# Side-chain swaps in a nanobody against an N-acetyltransferase domain

The target, an N-acetyltransferase domain-containing protein: MTEYKDSLAESFKAGVTTVRNDKFHRYELHVDGELAVISQFLDKPGHIDFIHTETKPQFNGQGLAKVLAHFALDDVVASGKRIIPHCPYIAAYLKKHEGYEQDVDWPAEMPVGEPDNE

The starting nanobody: QVQLQESGGGLVQPGGSLRLSCSASGSISSFVLVGWYRQALGKQRELVANISSGGSAFYIDSVKGRFTISRDNAKNMVYLQMNSLKPEDTAVYFCNAVKLAEDGFGPPKEYWGQGTQVTVSS

Predicted structure:
């Protein structure tokens, strides 16, 4: 049999696997062999820049994207690279979950208008 | 087929300013990320700044507070305002744009300009 899945798999349905696909520049989550979630990135010197996360509609609402985010972020940190979270899903995940604070280079929001004074 | 063309490079004294522009031949509003990279002689090309379609901008530490990236989707332009220039900013600067694959399953597509030289010297 294949080796034990990591502890994150305990919080979701069986048959879930996660993998990094360097040819397609993304992390992938599969359910019973079917691709369900992707997290796309750019691999640059010193950084992994997350640009897009997508869940196929038939897999919506099952918490699968957070499973993939945990796997992907752990993998990036293990590789010694820093995270740029341009992807809104990865950014929101990082704001809710501890442990990555020292590994993230946060983009700043561009000024889009003048702030009002009170 | 997106083509990117940089302009605004040149020779400037330390402390001076330059504004780089990048024009795109297609609609830039469809790019998930646009940015600027630079390559100094004998070094790897490095990210300088990029900005997402949602307006979030990243800068490397050495340029924070001195450089400002912006995008103008209506004009298909990306800009890099470079202030307080230092000799170590000398490099060829390249515009970069990233588009997601239309079918959602292919890899993201990157587009590059040909570069514009910036030289900071007295």
């Amino acid at each position: 049999m294949t080796e034990y899945k990591d502890s994150l798999a305990e919080s979701f349905k069986a048959g879930v696997t996660t993998v990094r696909n360097d040819k397609f520049h993304r992390y992938e989550l599969h359910v019973d062999g079917e691709l369900a979630v992707i997290s796309q990135f750019l691999d640059k010197p010193g950084h992994i820049d997350f640009i897009h996360t997508e869940t196929k509609p038939q897999f919506n609402g099952q918490g699968l994207a957070k499973v993939l985010a945990h796997f992907a972020l752990d993998d990036v940190v293990a590789s010694g690279k820093r995270i740029i979270p341009h992807c809104p899903y990865i950014a929101a995940y990082l704001k809710k979950h501890e442990g990555y604070e020292q590994d993230v280079d946060w983009p700043a929001e561009m000024p889009v208008g003048e702030p009002d004074n009170e | 087929q997106v083509q990117l063309q940089e302009s605004g490079g040149g020779l400037v004294q330390p402390g001076g300013s330059l504004r780089l522009s990048c024009s795109a031949s297609g609609s830039i509003s469809s790019f998930v990320l646009v940015g600027w990279y630079r390559q100094a002689l004998g070094k790897q090309r490095e990210l300088v700044a990029n900005i997402s379609s949602g307006g979030s901008a990243f800068y490397i530490d050495s340029v924070k507070g001195r450089f400002t990236i912006s995008r103008d989707n209506a004009k298909n332009m990306v800009y890099l305002q470079m202030n307080s220039l230092k000799p170590e900013d000398t490099a060829v600067y390249f515009c970069n744009a990233v588009k997601l694959a239309e079918d959602g399953f292919g890899p993201p597509k990157e587009y590059w300009g040909q570069g514009t030289q910036v030289t900071v010297s007295s």

The site spanned several target strands, which presented I38, L42, I51 and I84 among polar neighbours, and the loops bearing F24, H86 and P107. Nothing was tested at the bench: all structures and binding effects were computed. Residues are numbered sequentially along each chain, without an antibody scheme. Each variant was made from, and compared with, the baseline, meaning the best design so far.

## L33→G and F58→Q

The binder's L33, in CDR1, rested on target H86, while its F58, in CDR2, lay against target H47, I84, D105 and P107. Swapping both was predicted to be highly deleterious. No reliable binding pose emerged, possibly because nonpolar surface was lost at both positions.

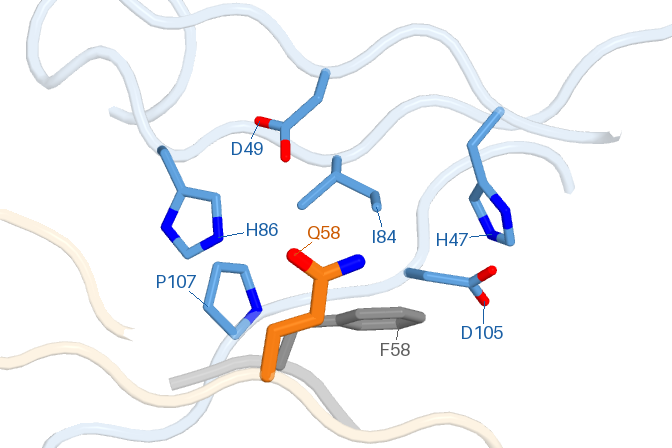
F58→Q laid onto the earlier pose near target H47, I84 and P107, with the old side chain gray, the new one orange and target residues blue. Here and below, any dashes link polar atoms that lie close in one sampled model; a bond that most other predictions lack is treated as absent in the text.

## E110→Q

In CDR3, E110 touched target L42 and formed a salt bridge with target K44. Computed binding went down with the swap. Glutamine only grazed L42, and framework Y37 lost its contact with K44. The two side chains are similar in size, so the missing charge was the likely cause.

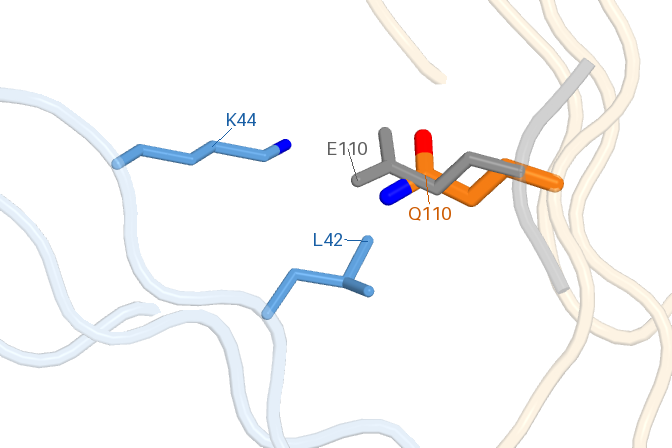
E110→Q beside target L42 and K44.

## F58→Q

This time only the ring lying on the target's I84 and P107 was replaced. The variant was expected to be a much weaker binder, again without a credible pose. This swap was therefore damaging by itself, probably because a polar amide suited the nonpolar patch poorly.

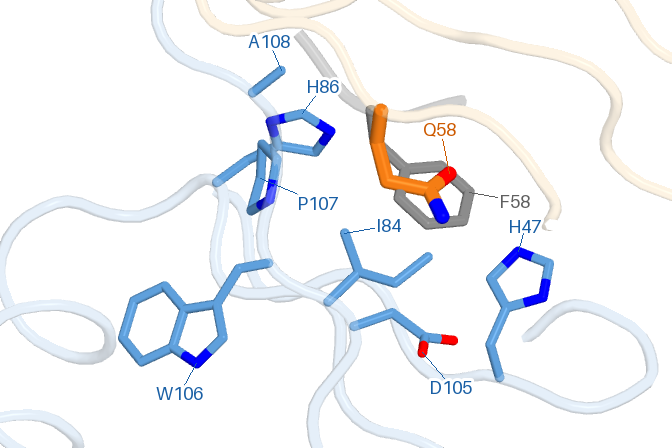
F58→Q near target H47, I84 and P107.

## F58→L

The same ring, which also reached target H47 and D105, gave way to an aliphatic side chain. Predicted binding improved, and this variant became the baseline. Leucine kept the contacts with target I84, D105 and P107, while framework L47 took over target H47. The patch apparently needed hydrophobic surface but not an aromatic ring.

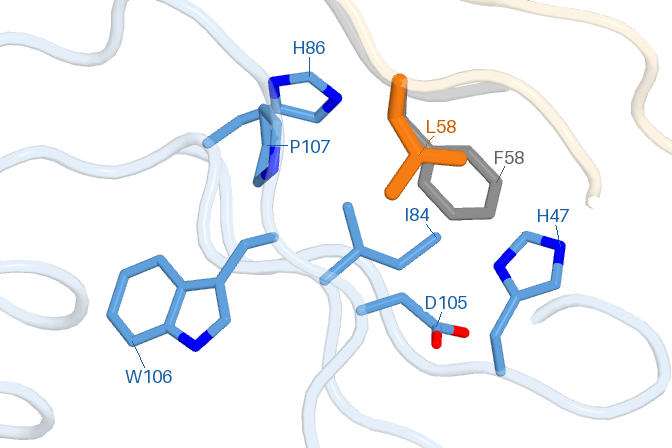
F58→L with target H47, I84, D105 and P107.

## S52→D and G104→W

S52 in CDR2 only brushed target H86, and G104 in CDR3 scarcely reached target R26 and I38. The double swap was predicted to bind more tightly and was carried forward.

D52 lay against H86 and hydrogen-bonded to it. W104 spread across target L35, A36, I38, E54 and K56, and its backbone hydrogen-bonded to R26. A new polar bond and a broad ring covering strand surface could both have helped, but their shares were not separated.

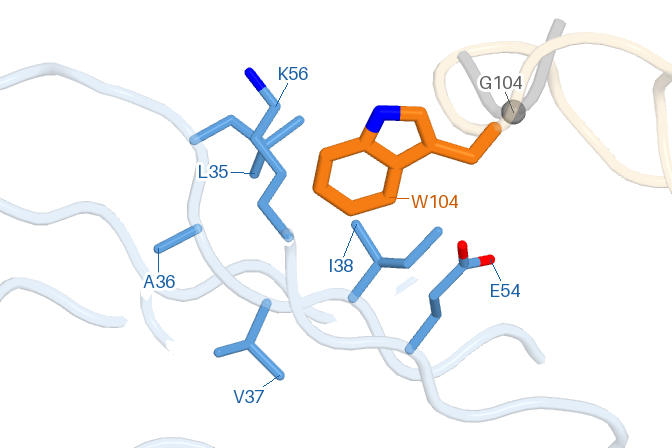
G104→W among target L35, A36, I38, E54 and K56.

## P107→L

The binder's P107, in CDR3, sat against target F24. With leucine there, computed binding fell sharply. No dependable pose was found. Proline restricts the backbone and may have held the loop in a shape that fitted the site.

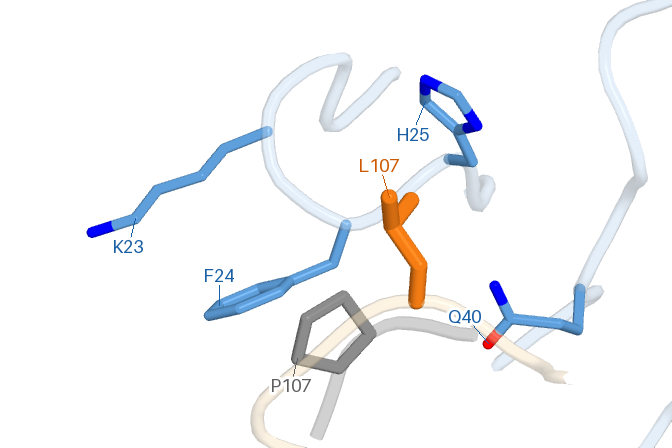
The binder's P107→L near target F24, H25 and Q40.

## S56→V and G106→Y

S56 in CDR2 leaned on target P107, and the backbone of G106 in CDR3 hydrogen-bonded to target Q40. Together, the swaps were predicted to be strongly deleterious.

V56 touched target P107 and A108, but Y106 found no lasting partner. The binder also lost D52's hydrogen bond to target H86 and V32's contact with target I51. The added bulk may have shifted the loops, though neither swap could be blamed individually.

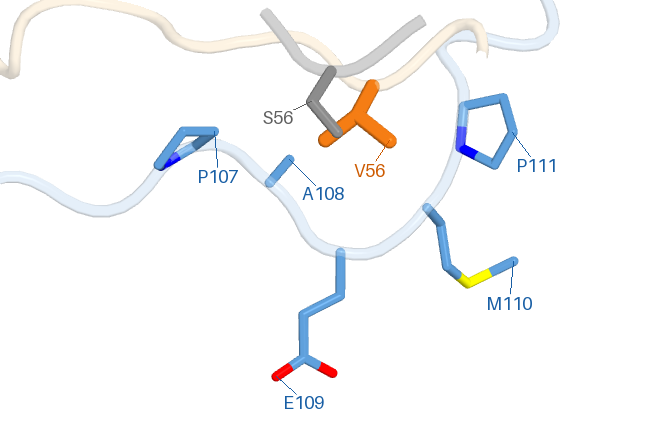
S56→V beside target P107, A108 and E109.

## A101→P

A101 in CDR3 had no consistent contact with the target. Proline left predicted binding essentially unchanged, and the baseline stayed. P101 met target Q40, while framework L47 left target H47, so gains and losses may have cancelled.

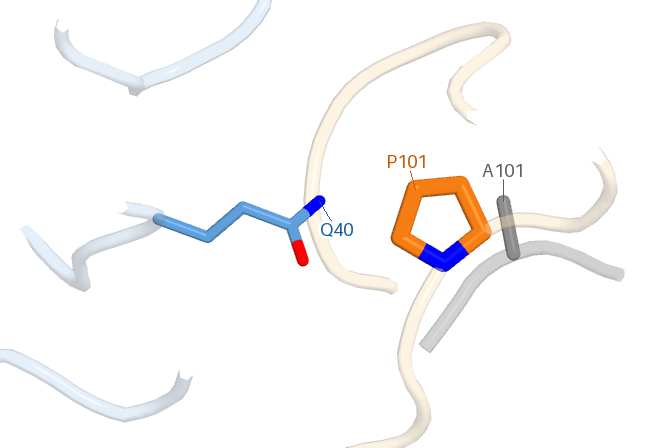
A101→P next to target Q40.

## D52→I and F105→Y

D52 was hydrogen-bonded to target H86, and the backbone of F105, in CDR3, to target R26. This variant was predicted to bind far more weakly. Both bonds disappeared: I52 still lay against H86, and Y105 merely skimmed target F24. Either loss could have mattered.

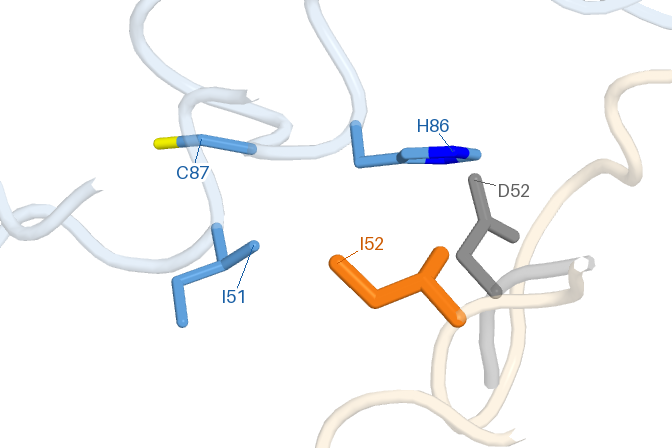
D52→I near target I51, H86 and C87.

## S30→K, L58→V, A101→P and G106→E

S30 in CDR1 and A101 had no stable target partners. L58 covered target I84, D105 and P107, and the G106 backbone bonded to target Q40. The combination was expected to be a stronger binder and became the baseline.

V58 retained I84 and P107, but K30 stayed clear of the target, and P101 and E106 only grazed target Q40 and F24, respectively. These contacts did not explain the gain, and no single swap could be credited.

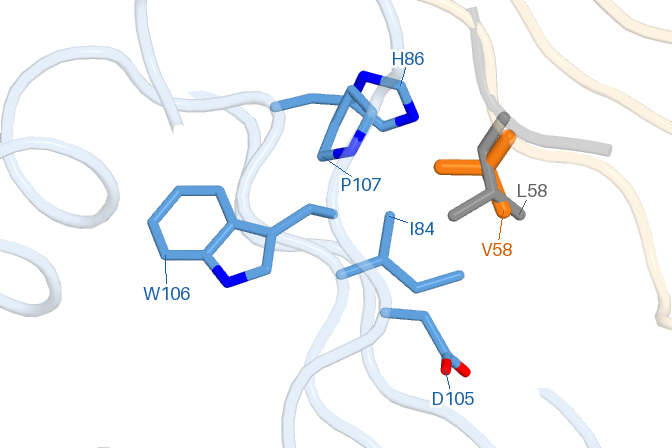
L58→V with target I84, D105 and P107.

## D52→L

The aspartate bonded to target H86 was now replaced on its own. Predicted binding was greatly reduced. Leucine still touched H86 but could not hydrogen-bond through its side chain, and the binder's L47, S56 and E110 each lost a contact. As with isoleucine, nonpolar contact seemed a poor substitute for the polar bond.

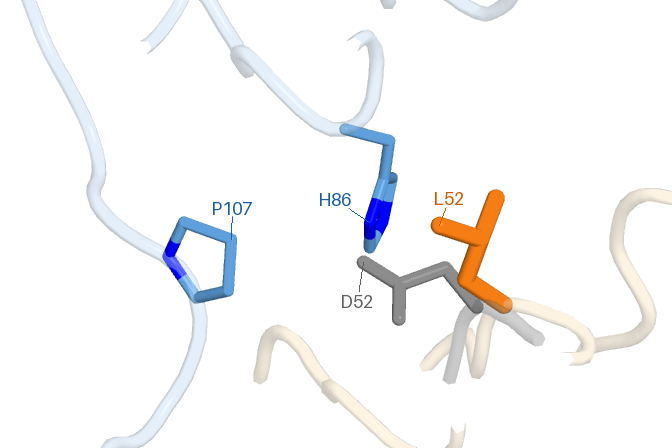
D52→L near target H86 and P107.

## E106→H and P107→E

The binder's E106 brushed target F24, and its P107 rested on target F24 and H25. Swapping both was predicted to be roughly neutral, so the baseline was kept.

The nanobody adopted a different pose, with the H106 backbone bonded to target R26 and E107 against F24. Proline was thus not indispensable, although its removal may have been tolerated only because of the new arrangement.

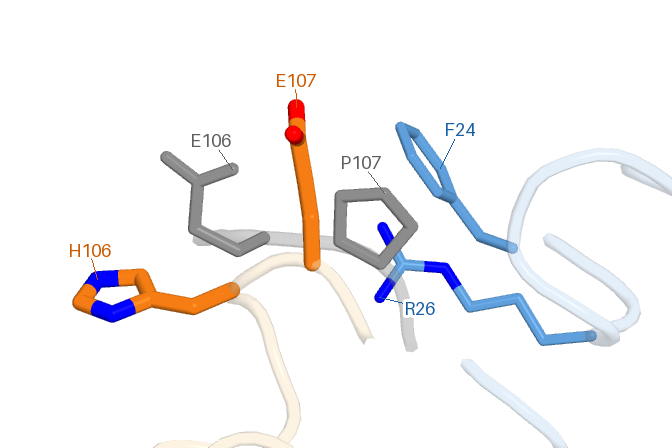
E106→H and P107→E near target F24 and R26, with the old binder laid onto the new pose.

## S56→G

This swap removed the small side chain leaning on target P107. Computed binding stayed about level, and serine was retained. G56 made only glancing contact with target H86, P107 and A108, suggesting that the serine side chain had contributed little.

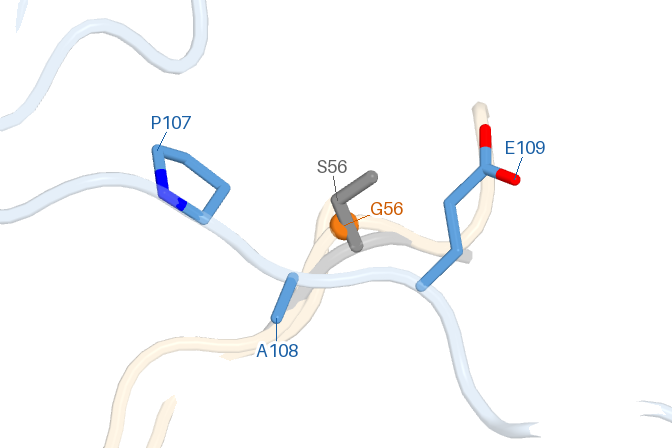
S56→G beside target P107, A108 and E109.

## S56→W and V58→W

Both CDR2 residues touched target P107, and V58 also covered target I84. The double tryptophan variant was expected to be a far weaker binder.

W56 extended to target A108 and E109, and W58 to target H47 and D105, while framework L47 lost H47. Wider contact did not mean a better fit; two large rings may have crowded this surface.

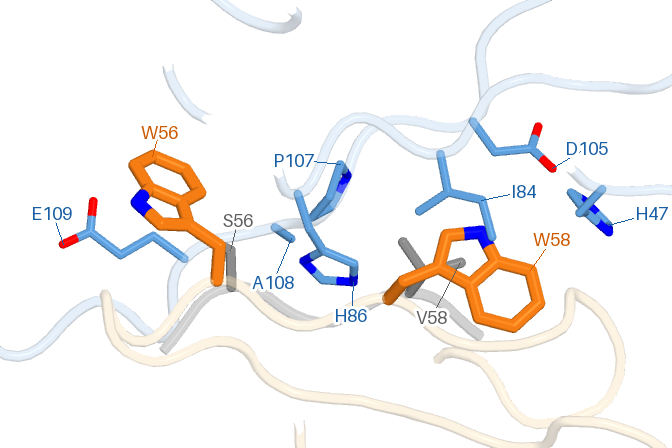
S56→W and V58→W near target H47, I84, P107 and E109.

## G55→K

G55 in CDR2 lay just within reach of target E109. Lysine was predicted to be about neutral and was not adopted. It skimmed target A108, E109 and M110 without forming a salt bridge, probably too peripheral for its charge to count.

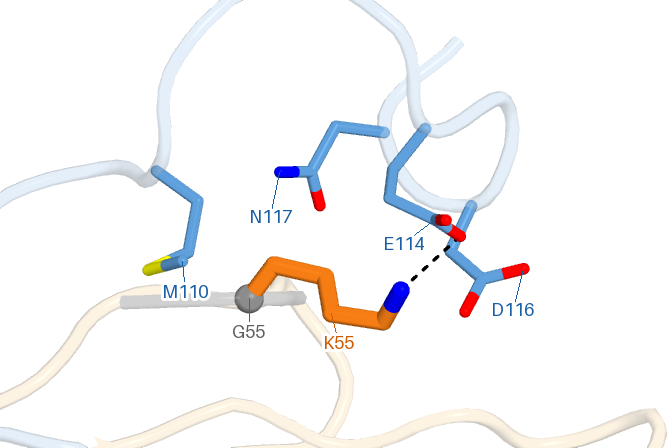
G55→K with target M110, E114 and D116.

## G54→L and F105→M

G54 in CDR2 made slight contact with target E109, as F105 did with target F24. Computed binding dropped steeply. L54 found no regular partner and M105 still grazed F24, so the contacts left the drop unexplained. Losing glycine's backbone freedom or the aromatic ring might have disturbed either loop.

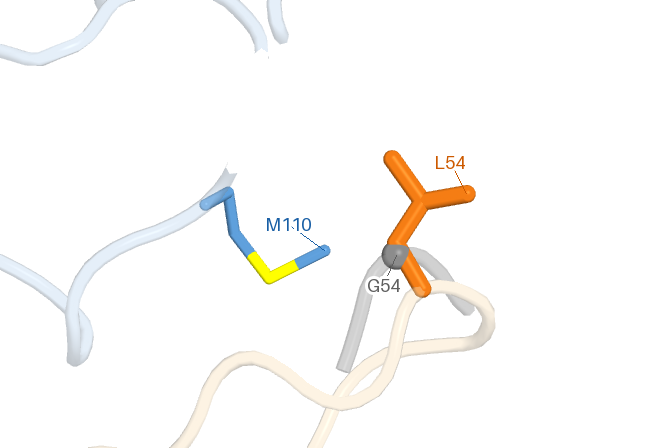
G54→L near target M110.

## The resulting design

The best design overall carried S30→K, S52→D, F58→V, A101→P, G104→W and G106→E. It was predicted to bind far more tightly than the starting nanobody, with a confidently modelled interface.

Its sequence: QVQLQESGGGLVQPGGSLRLSCSASGSISKFVLVGWYRQALGKQRELVANIDSGGSAVYIDSVKGRFTISRDNAKNMVYLQMNSLKPEDTAVYFCNAVKLPEDWFEPPKEYWGQGTQVTVSS

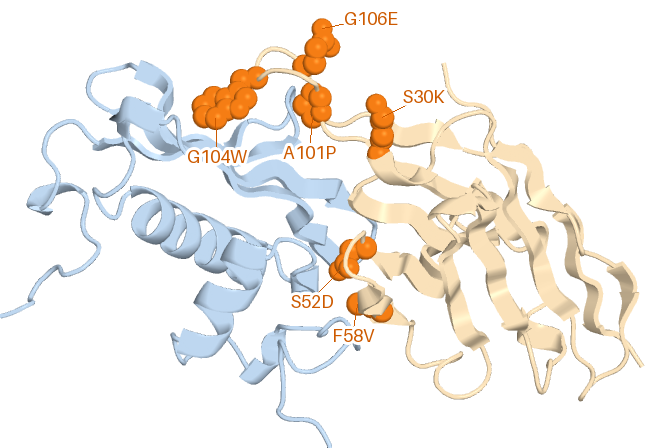
The whole final complex, with the target pale blue, the binder pale orange and side chains that differ from the start as orange spheres.

## What this target wants

The predictions favored a moderately sized hydrophobic side chain, leucine or valine, at binder position 58, over target I84 and P107. They favored aspartate at 52, joining the binder's N50 in hydrogen-bonding to target H86, and glutamate at 110, opposite target K44. Tryptophan at 104 covered the target strands around L35 and I38, although it was never tried alone. Proline at 107 suited target F24 and H25 in the retained pose.

The predictions argued against glutamine at 58 or 110 and leucine at 52 or 107. Larger residues at 54 or 56 and replacements of F105 also warranted caution, though they appeared only in paired swaps. Overall, the modelled interface favored well-fitted nonpolar surfaces and matched polar partners over sheer contact area.